The target was the GST C-terminal domain of the disulfide-bond oxidoreductase YghU from Escherichia coli.

Target sequence: KRTETMNWLFWLQGAAPFLGGGFGHFYHYAPVKIEYAINRFTMEAKRLLDVLDKQLAQHKFVAGDEYTIADMAIWPWFGNVVLGGVYDAAEFLDAGSYKHVQRWAKEVGERPAVKRGRIVNRTNGPL

Starting minibinder: SNVDRRIVNVDEFTDRELLEPIILIVGQSRADPGALPPGIPVRFELRHRDEVVVIDVTPSGEITVTVRPR

Here is the predicted structure of the unmutated complex.
Amino acid sequence: KRTETMNWLFWLQGAAPFLGGGFGHFYHYAPVKIEYAINRFTMEAKRLLDVLDKQLAQHKFVAGDEYTIADMAIWPWFGNVVLGGVYDAAEFLDAGSYKHVQRWAKEVGERPAVKRGRIVNRTNGPL
Amino acid sequence: SNVDRRIVNVDEFTDRELLEPIILIVGQSRADPGALPPGIPVRFELRHRDEVVVIDVTPSGEITVTVRPR
């Protein structure tokens, strides 16, 4: 239980740089688009999404049957990206095909505390 | 000073529920730095009863979380 939560938090520490610093940067933020780099980090982003999708196919939440800090920590990265909330990449990554991540992302995203946190962190759009 | 200050009242949250928006704000600030104004520090203030959780994000992306009396 706590060990599984810690394992997924550790997974995130390895995964987030490839999703954000790699894929997010080269696909979305970079002022010069370098196709080779985008393709390489797209492969890594999709591999990470597949890992998460397989876990969520077997469990309601990232670390099992209960919502934990692993869900809270992973959602801003992987939940946001599959819902189109970051990097404008949902169509590019075929994010809809990760159906278990989609189900999880929507459920967590509807939580009041998550909605409150999302609204505070926006530069544009409704509060 | 020139700080983008974002203040939210979360009095209705339990102490345990408060952790969730903190983790979310930190994570979103790291995942989507483009959602924050460039070159300006941002300070999130989550006002919860008799305390405030302060989340500071520097222009370089460093994040600190502190708790102080309201």

All structures and effects on binding described here came from computational prediction, not from laboratory measurement.

## Variant 1: P21L+V26I

P21L+V26I, compared with the starting design, was predicted to enhance affinity greatly. In the binder's helix, P21 had only grazed target A113, whereas L21 lay against target R116. Position 26 made no lasting target contact with either side chain. Leucine may have helped by covering the arginine's aliphatic stem and suiting a helix better than proline, though neither mutation was tested alone. The pair became the baseline.

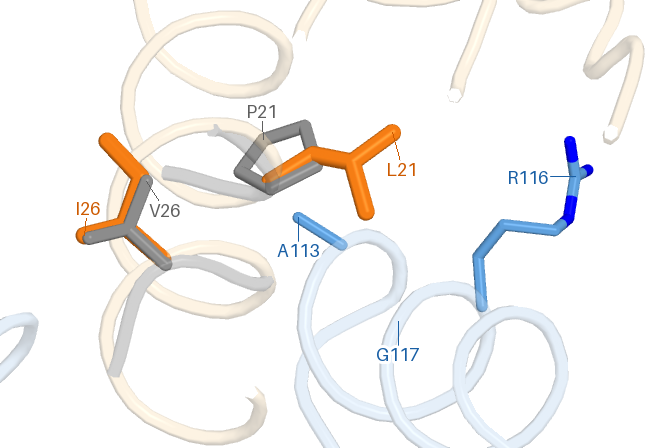
P21L+V26I, with old side chains in gray, new ones in orange, and target A113, R116 and G117 in blue. Each close-up shows one of several predicted models, with close polar atoms joined by dashes; the discussion ignores those that don't recur across predictions.

## Variant 2: P33Y+A35L+L36H

P33Y+A35L+L36H on the binder sent predicted binding down, and the baseline stood. In the loop after the helix, Y33 gained packing and a backbone hydrogen bond with target Y29. However, L35 traded alanine's backbone hydrogen bonds to target T123 for contact with target N121, which H36 no longer reached. Binder G34 also lost its bond to Y29, suggesting that the loop had settled less favorably.

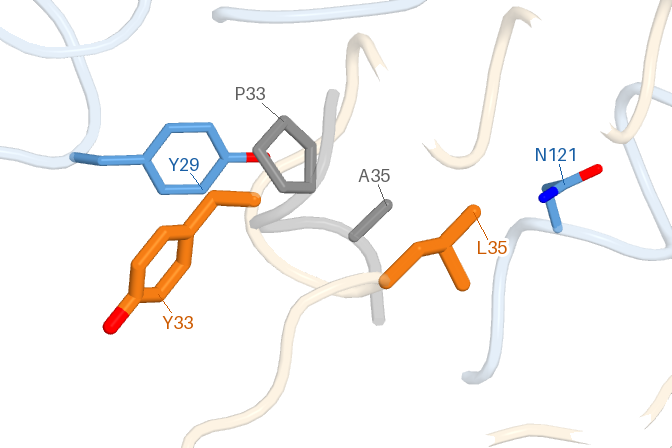
A35L and P33Y near target Y29 and N121, with the old binder laid onto the new pose.

## Variant 3: N9D+F13Y+A31V

The N9D+F13Y+A31V variant was judged equivalent to the baseline in modelled binding and was not kept. On the binder's first strand, D9 retained the backbone hydrogen bond to target R116. Loop residue Y13 touched target A113 but no longer R116, while helical V31 added target P76 to its contact with W77. Small gains and losses may have cancelled.

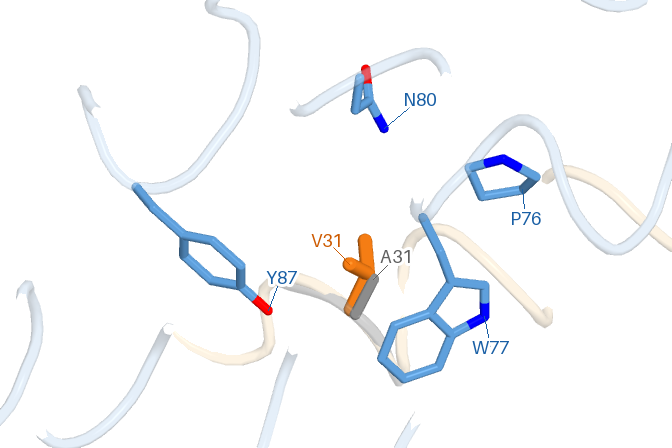
A31V beside target P76, W77, N80 and Y87.

## Variant 4: L24V

L24V was predicted to enhance affinity over the baseline. In the middle of the binder's helix, leucine had touched target W75, P76, V114 and G117. Valine kept only the last two, and binder Q28 gained contact with target R118. The shorter, β-branched side chain may have fitted a spot where leucine was crowded. V24 was carried forward.

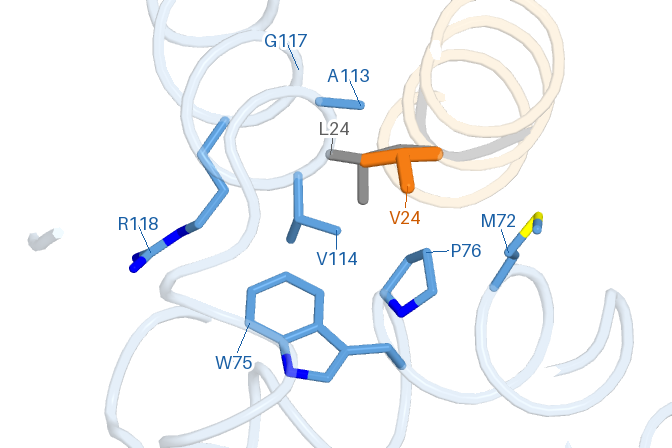
L24V among target W75, P76, V114 and G117.

## Variant 5: R30L

R30L left computed binding flat against the baseline and was not adopted. Both side chains rested on target W77 from the end of the binder's helix. The tryptophan ring apparently accepted either leucine or the hydrocarbon portion of arginine, with no need for a positive charge.

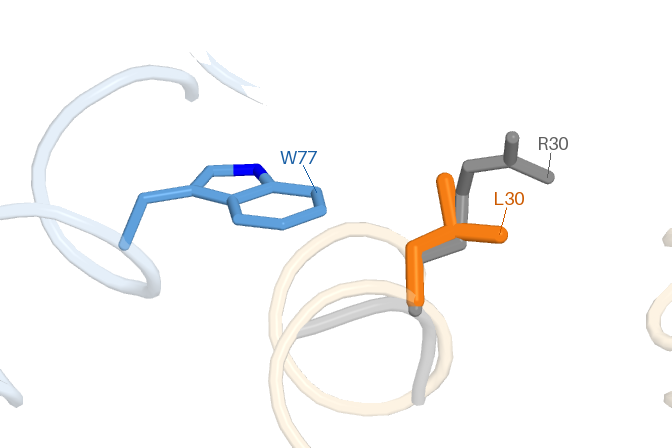
R30L against target W77.

## Variant 6: Q28M+G34L

The Q28M+G34L variant matched the baseline in predicted binding and did not replace it. Helical M28 kept glutamine's packing with target P76, R118 and N121, but exchanged a hydrogen bond to N80 for simple contact. In the loop, L34 likewise replaced a backbone hydrogen bond to target Y29 with packing. The added nonpolar surface perhaps offset the lost bonds.

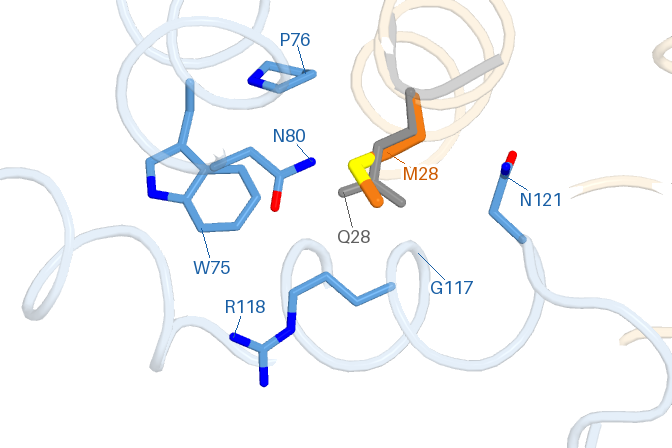
Q28M among target P76, N80, R118 and N121.

## Variant 7: E17Q

E17Q, compared with the baseline, was predicted to preserve affinity. Glutamate and glutamine both only brushed target P112 and A113 from early in the binder's helix, so the negative charge seemed dispensable at this edge of the interface. The baseline kept E17.

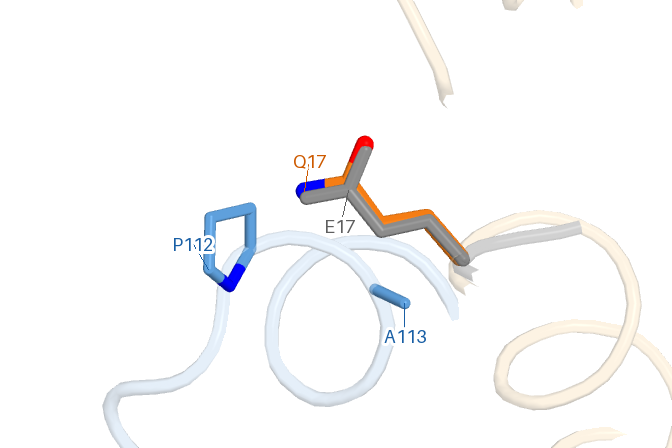
E17Q near target P112 and A113.

## Variant 8: R6E+R16V+R30L

R6E+R16V+R30L brought modelled binding slightly below the baseline and was set aside. On the first strand, E6 formed a salt bridge with target R116 but gave up hydrogen bonds to target V120 and T123. In the helix, V16 lost arginine's contacts with target Y67 and M72. Since R30L alone had been neutral, the cost probably lay with one or both of the other mutations.

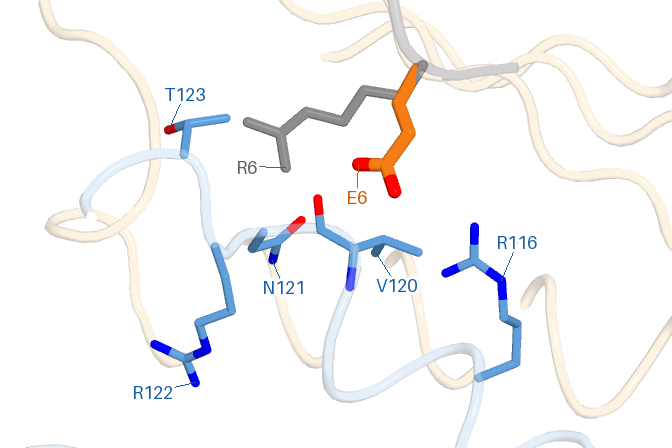
R6E near target R116, V120 and T123.

## Variant 9: V8M+D32F

The V8M+D32F variant was judged far worse than the baseline in predicted binding and was dropped. Strand residue M8 kept its contacts with target R116 and V120 and added L127. In the loop, F32 spread over target N80, G85, V86 and R122 but could not make aspartate's hydrogen bond to target Y29. Binder P33 and G34 lost Y29 too. Releasing this polar anchor may have outweighed the new packing, although V8M could have contributed.

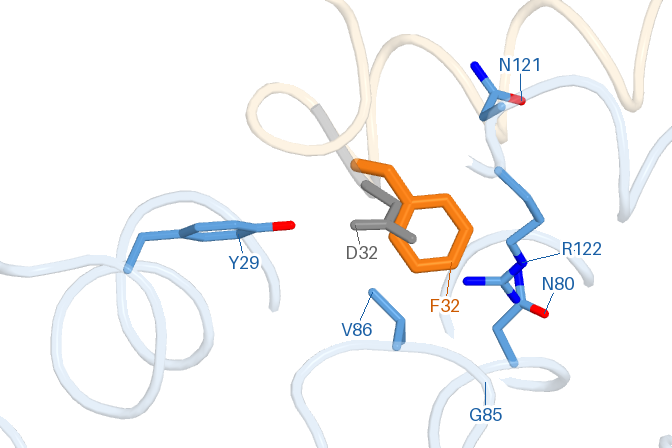
D32F among target Y29, N80, G85, V86 and R122.

## Variant 10: E17V

E17V was predicted to reduce affinity relative to the baseline, which stayed unchanged. Valine made firmer contact with target A113, but binder V8, F13 and E20 lost their packing with target R116, P112 and V114, respectively. Because glutamine had been tolerated here, valine's shape or low helix propensity was a likelier cause than the loss of charge.

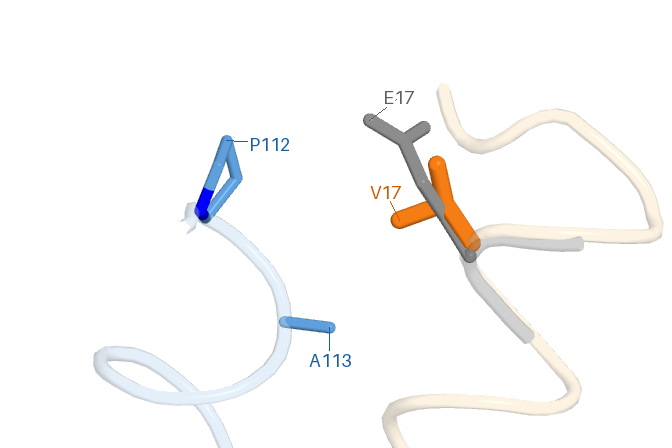
E17V beside target P112 and A113.

## Variant 11: I23V

I23V on the binder left expected binding level with the baseline, and I23 stayed. Both residues reached from the helix to target I69, M72 and A73. This hydrophobic patch seemed equally well served by a side chain one carbon smaller.

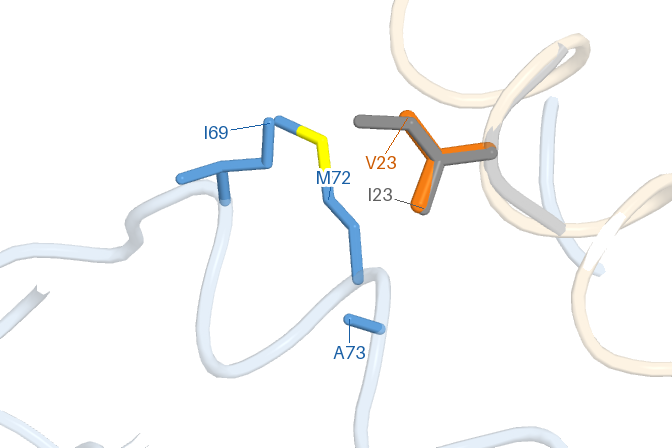
I23V against target I69, M72 and A73.

## Variant 12: E20Q+L21Q+P37L

The E20Q+L21Q+P37L variant fell far below the baseline in computed binding and was discarded. Helical Q20 still hydrogen-bonded to target Y67, but its link to target R111 changed from a salt bridge to a hydrogen bond. Q21 left target R116 for A113 and G117, while loop residue L37 settled against target T123. Losing the charge pair, the leucine contact or both plausibly explained the drop.

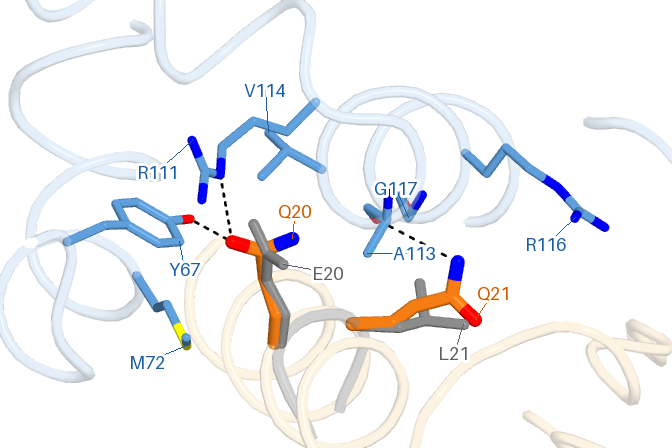
E20Q and L21Q near target Y67, R111, A113, R116 and G117.

## Variant 13: L21S+G27L+P37Q

L21S+G27L+P37Q, compared with the baseline, was predicted to reduce affinity sharply and was not kept. S21 gave up target R116 and hydrogen-bonded to the backbone of target A113, while Q37 found no stable partner. L27 pressed against target A73, P76 and W77 where glycine had made little contact. That bulk may have displaced the helix, and binder V8 and E20 both lost packing, but its effect could not be separated from the loss of L21.

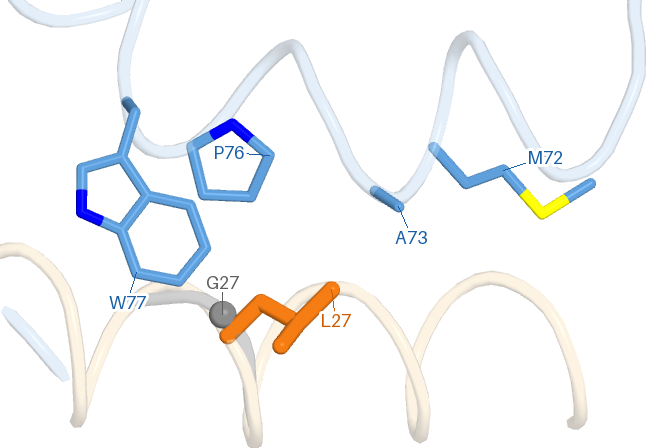
G27L against target M72, A73, P76 and W77.

## Variant 14: V24I+Q28M+A31V

V24I+Q28M+A31V held predicted binding flat, leaving the baseline in place. Along the helix, I24 added contacts with target M72 and P76, V31 also reached P76, and M28 again exchanged the hydrogen bond to target N80 for packing. More hydrophobic surface around P76 brought no evident net benefit.

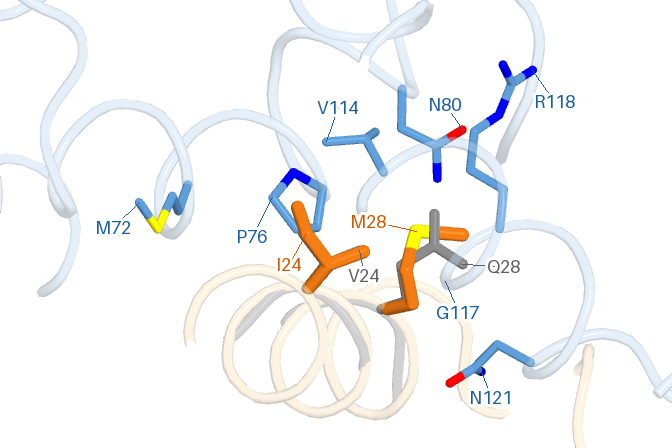
Q28M and V24I among target M72, P76, N80, V114 and N121.

## Variant 15: I22T+V24I+T66S

The I22T+V24I+T66S variant was judged slightly better in modelled binding and became the baseline. I24 kept valine's contacts with target V114 and G117 and added M72 and P76. Neither position 22 in the helix nor position 66 in the fourth strand engaged the target consistently, before or after. Isoleucine's extra reach may have helped, but V24I had also appeared in a neutral variant, so the credit remained uncertain.

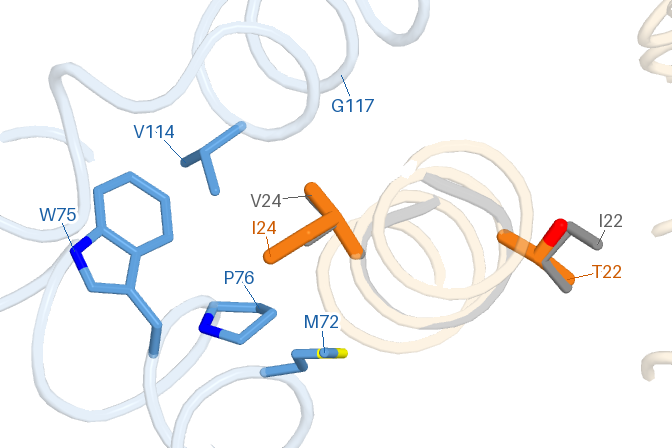
V24I and I22T, shown with target M72, P76, V114 and G117.

## Variant 16: L21G+I24L+R30E

L21G+I24L+R30E was predicted to reduce affinity greatly, and the baseline was retained. G21 lost the contact with target R116 and may have loosened the helix. L24 touched target W75 in place of M72, restoring the residue that valine had outperformed. E30 still lay on target W77 despite the reversed charge. Every variant that removed L21 had thus fared much worse, though always with other mutations present.

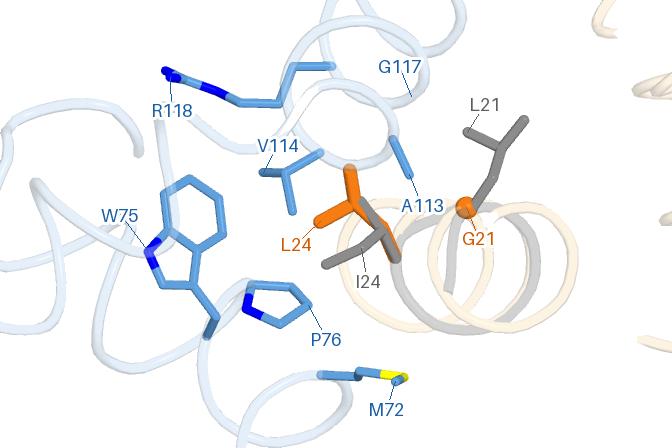
I24L and L21G near target M72, W75, P76 and A113.

## Variant 17: R16F

R16F on the binder left computed binding level with the baseline and was not adopted. Near the start of the helix, arginine's hydrogen bond to the backbone of target Y67 gave way to phenylalanine packing against Y67 and M72. The two kinds of contact seemed roughly interchangeable here.

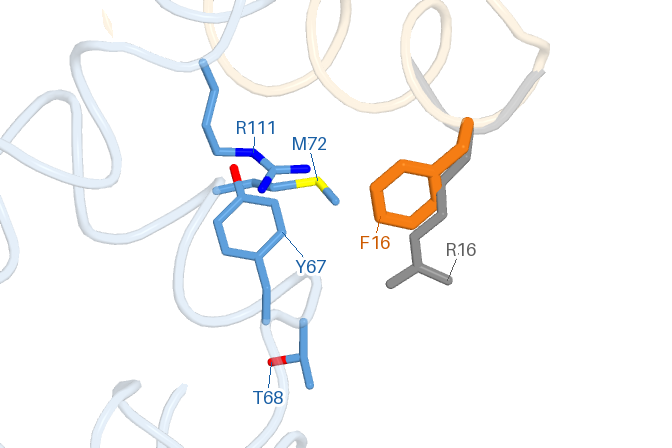
R16F near target Y67, T68, M72 and R111.

## The resulting design

The best design was variant 15, which carried P21L+I22T+L24I+V26I+T66S relative to the start. It was predicted to bind far better than the starting design, with a confidently modelled interface.

Final sequence: SNVDRRIVNVDEFTDRELLELTIIIIGQSRADPGALPPGIPVRFELRHRDEVVVIDVTPSGEITVSVRPR

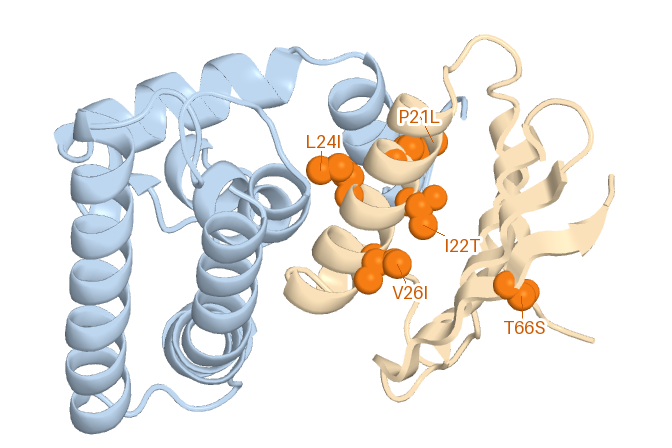
The final complex, with the target in pale blue, the binder in pale orange, and side chains that differ from the start as orange spheres.

The predictions favored a binder helix with a closely fitted hydrophobic face. This meant leucine at 21 against target R116, isoleucine or valine at 23 against target I69, M72 and A73, and a β-branched residue rather than leucine at 24 against target V114 and G117. Polar contacts surrounded that face: binder E20 paired with target R111 and Y67, binder R6 bonded to the backbone of target V120 and R122, and binder D32 and G34 held target Y29.

The models tolerated phenylalanine at binder position 16, glutamine at 17 and leucine at 30, as well as methionine at 28 and valine at 31 within combinations. They disfavored valine at 17. On the less direct evidence of combined mutations, they also argued against a small or polar residue at 21, neutralizing E20, adding bulk at 27, and placing large side chains in the binder's 32–36 loop at the expense of its hydrogen bonds.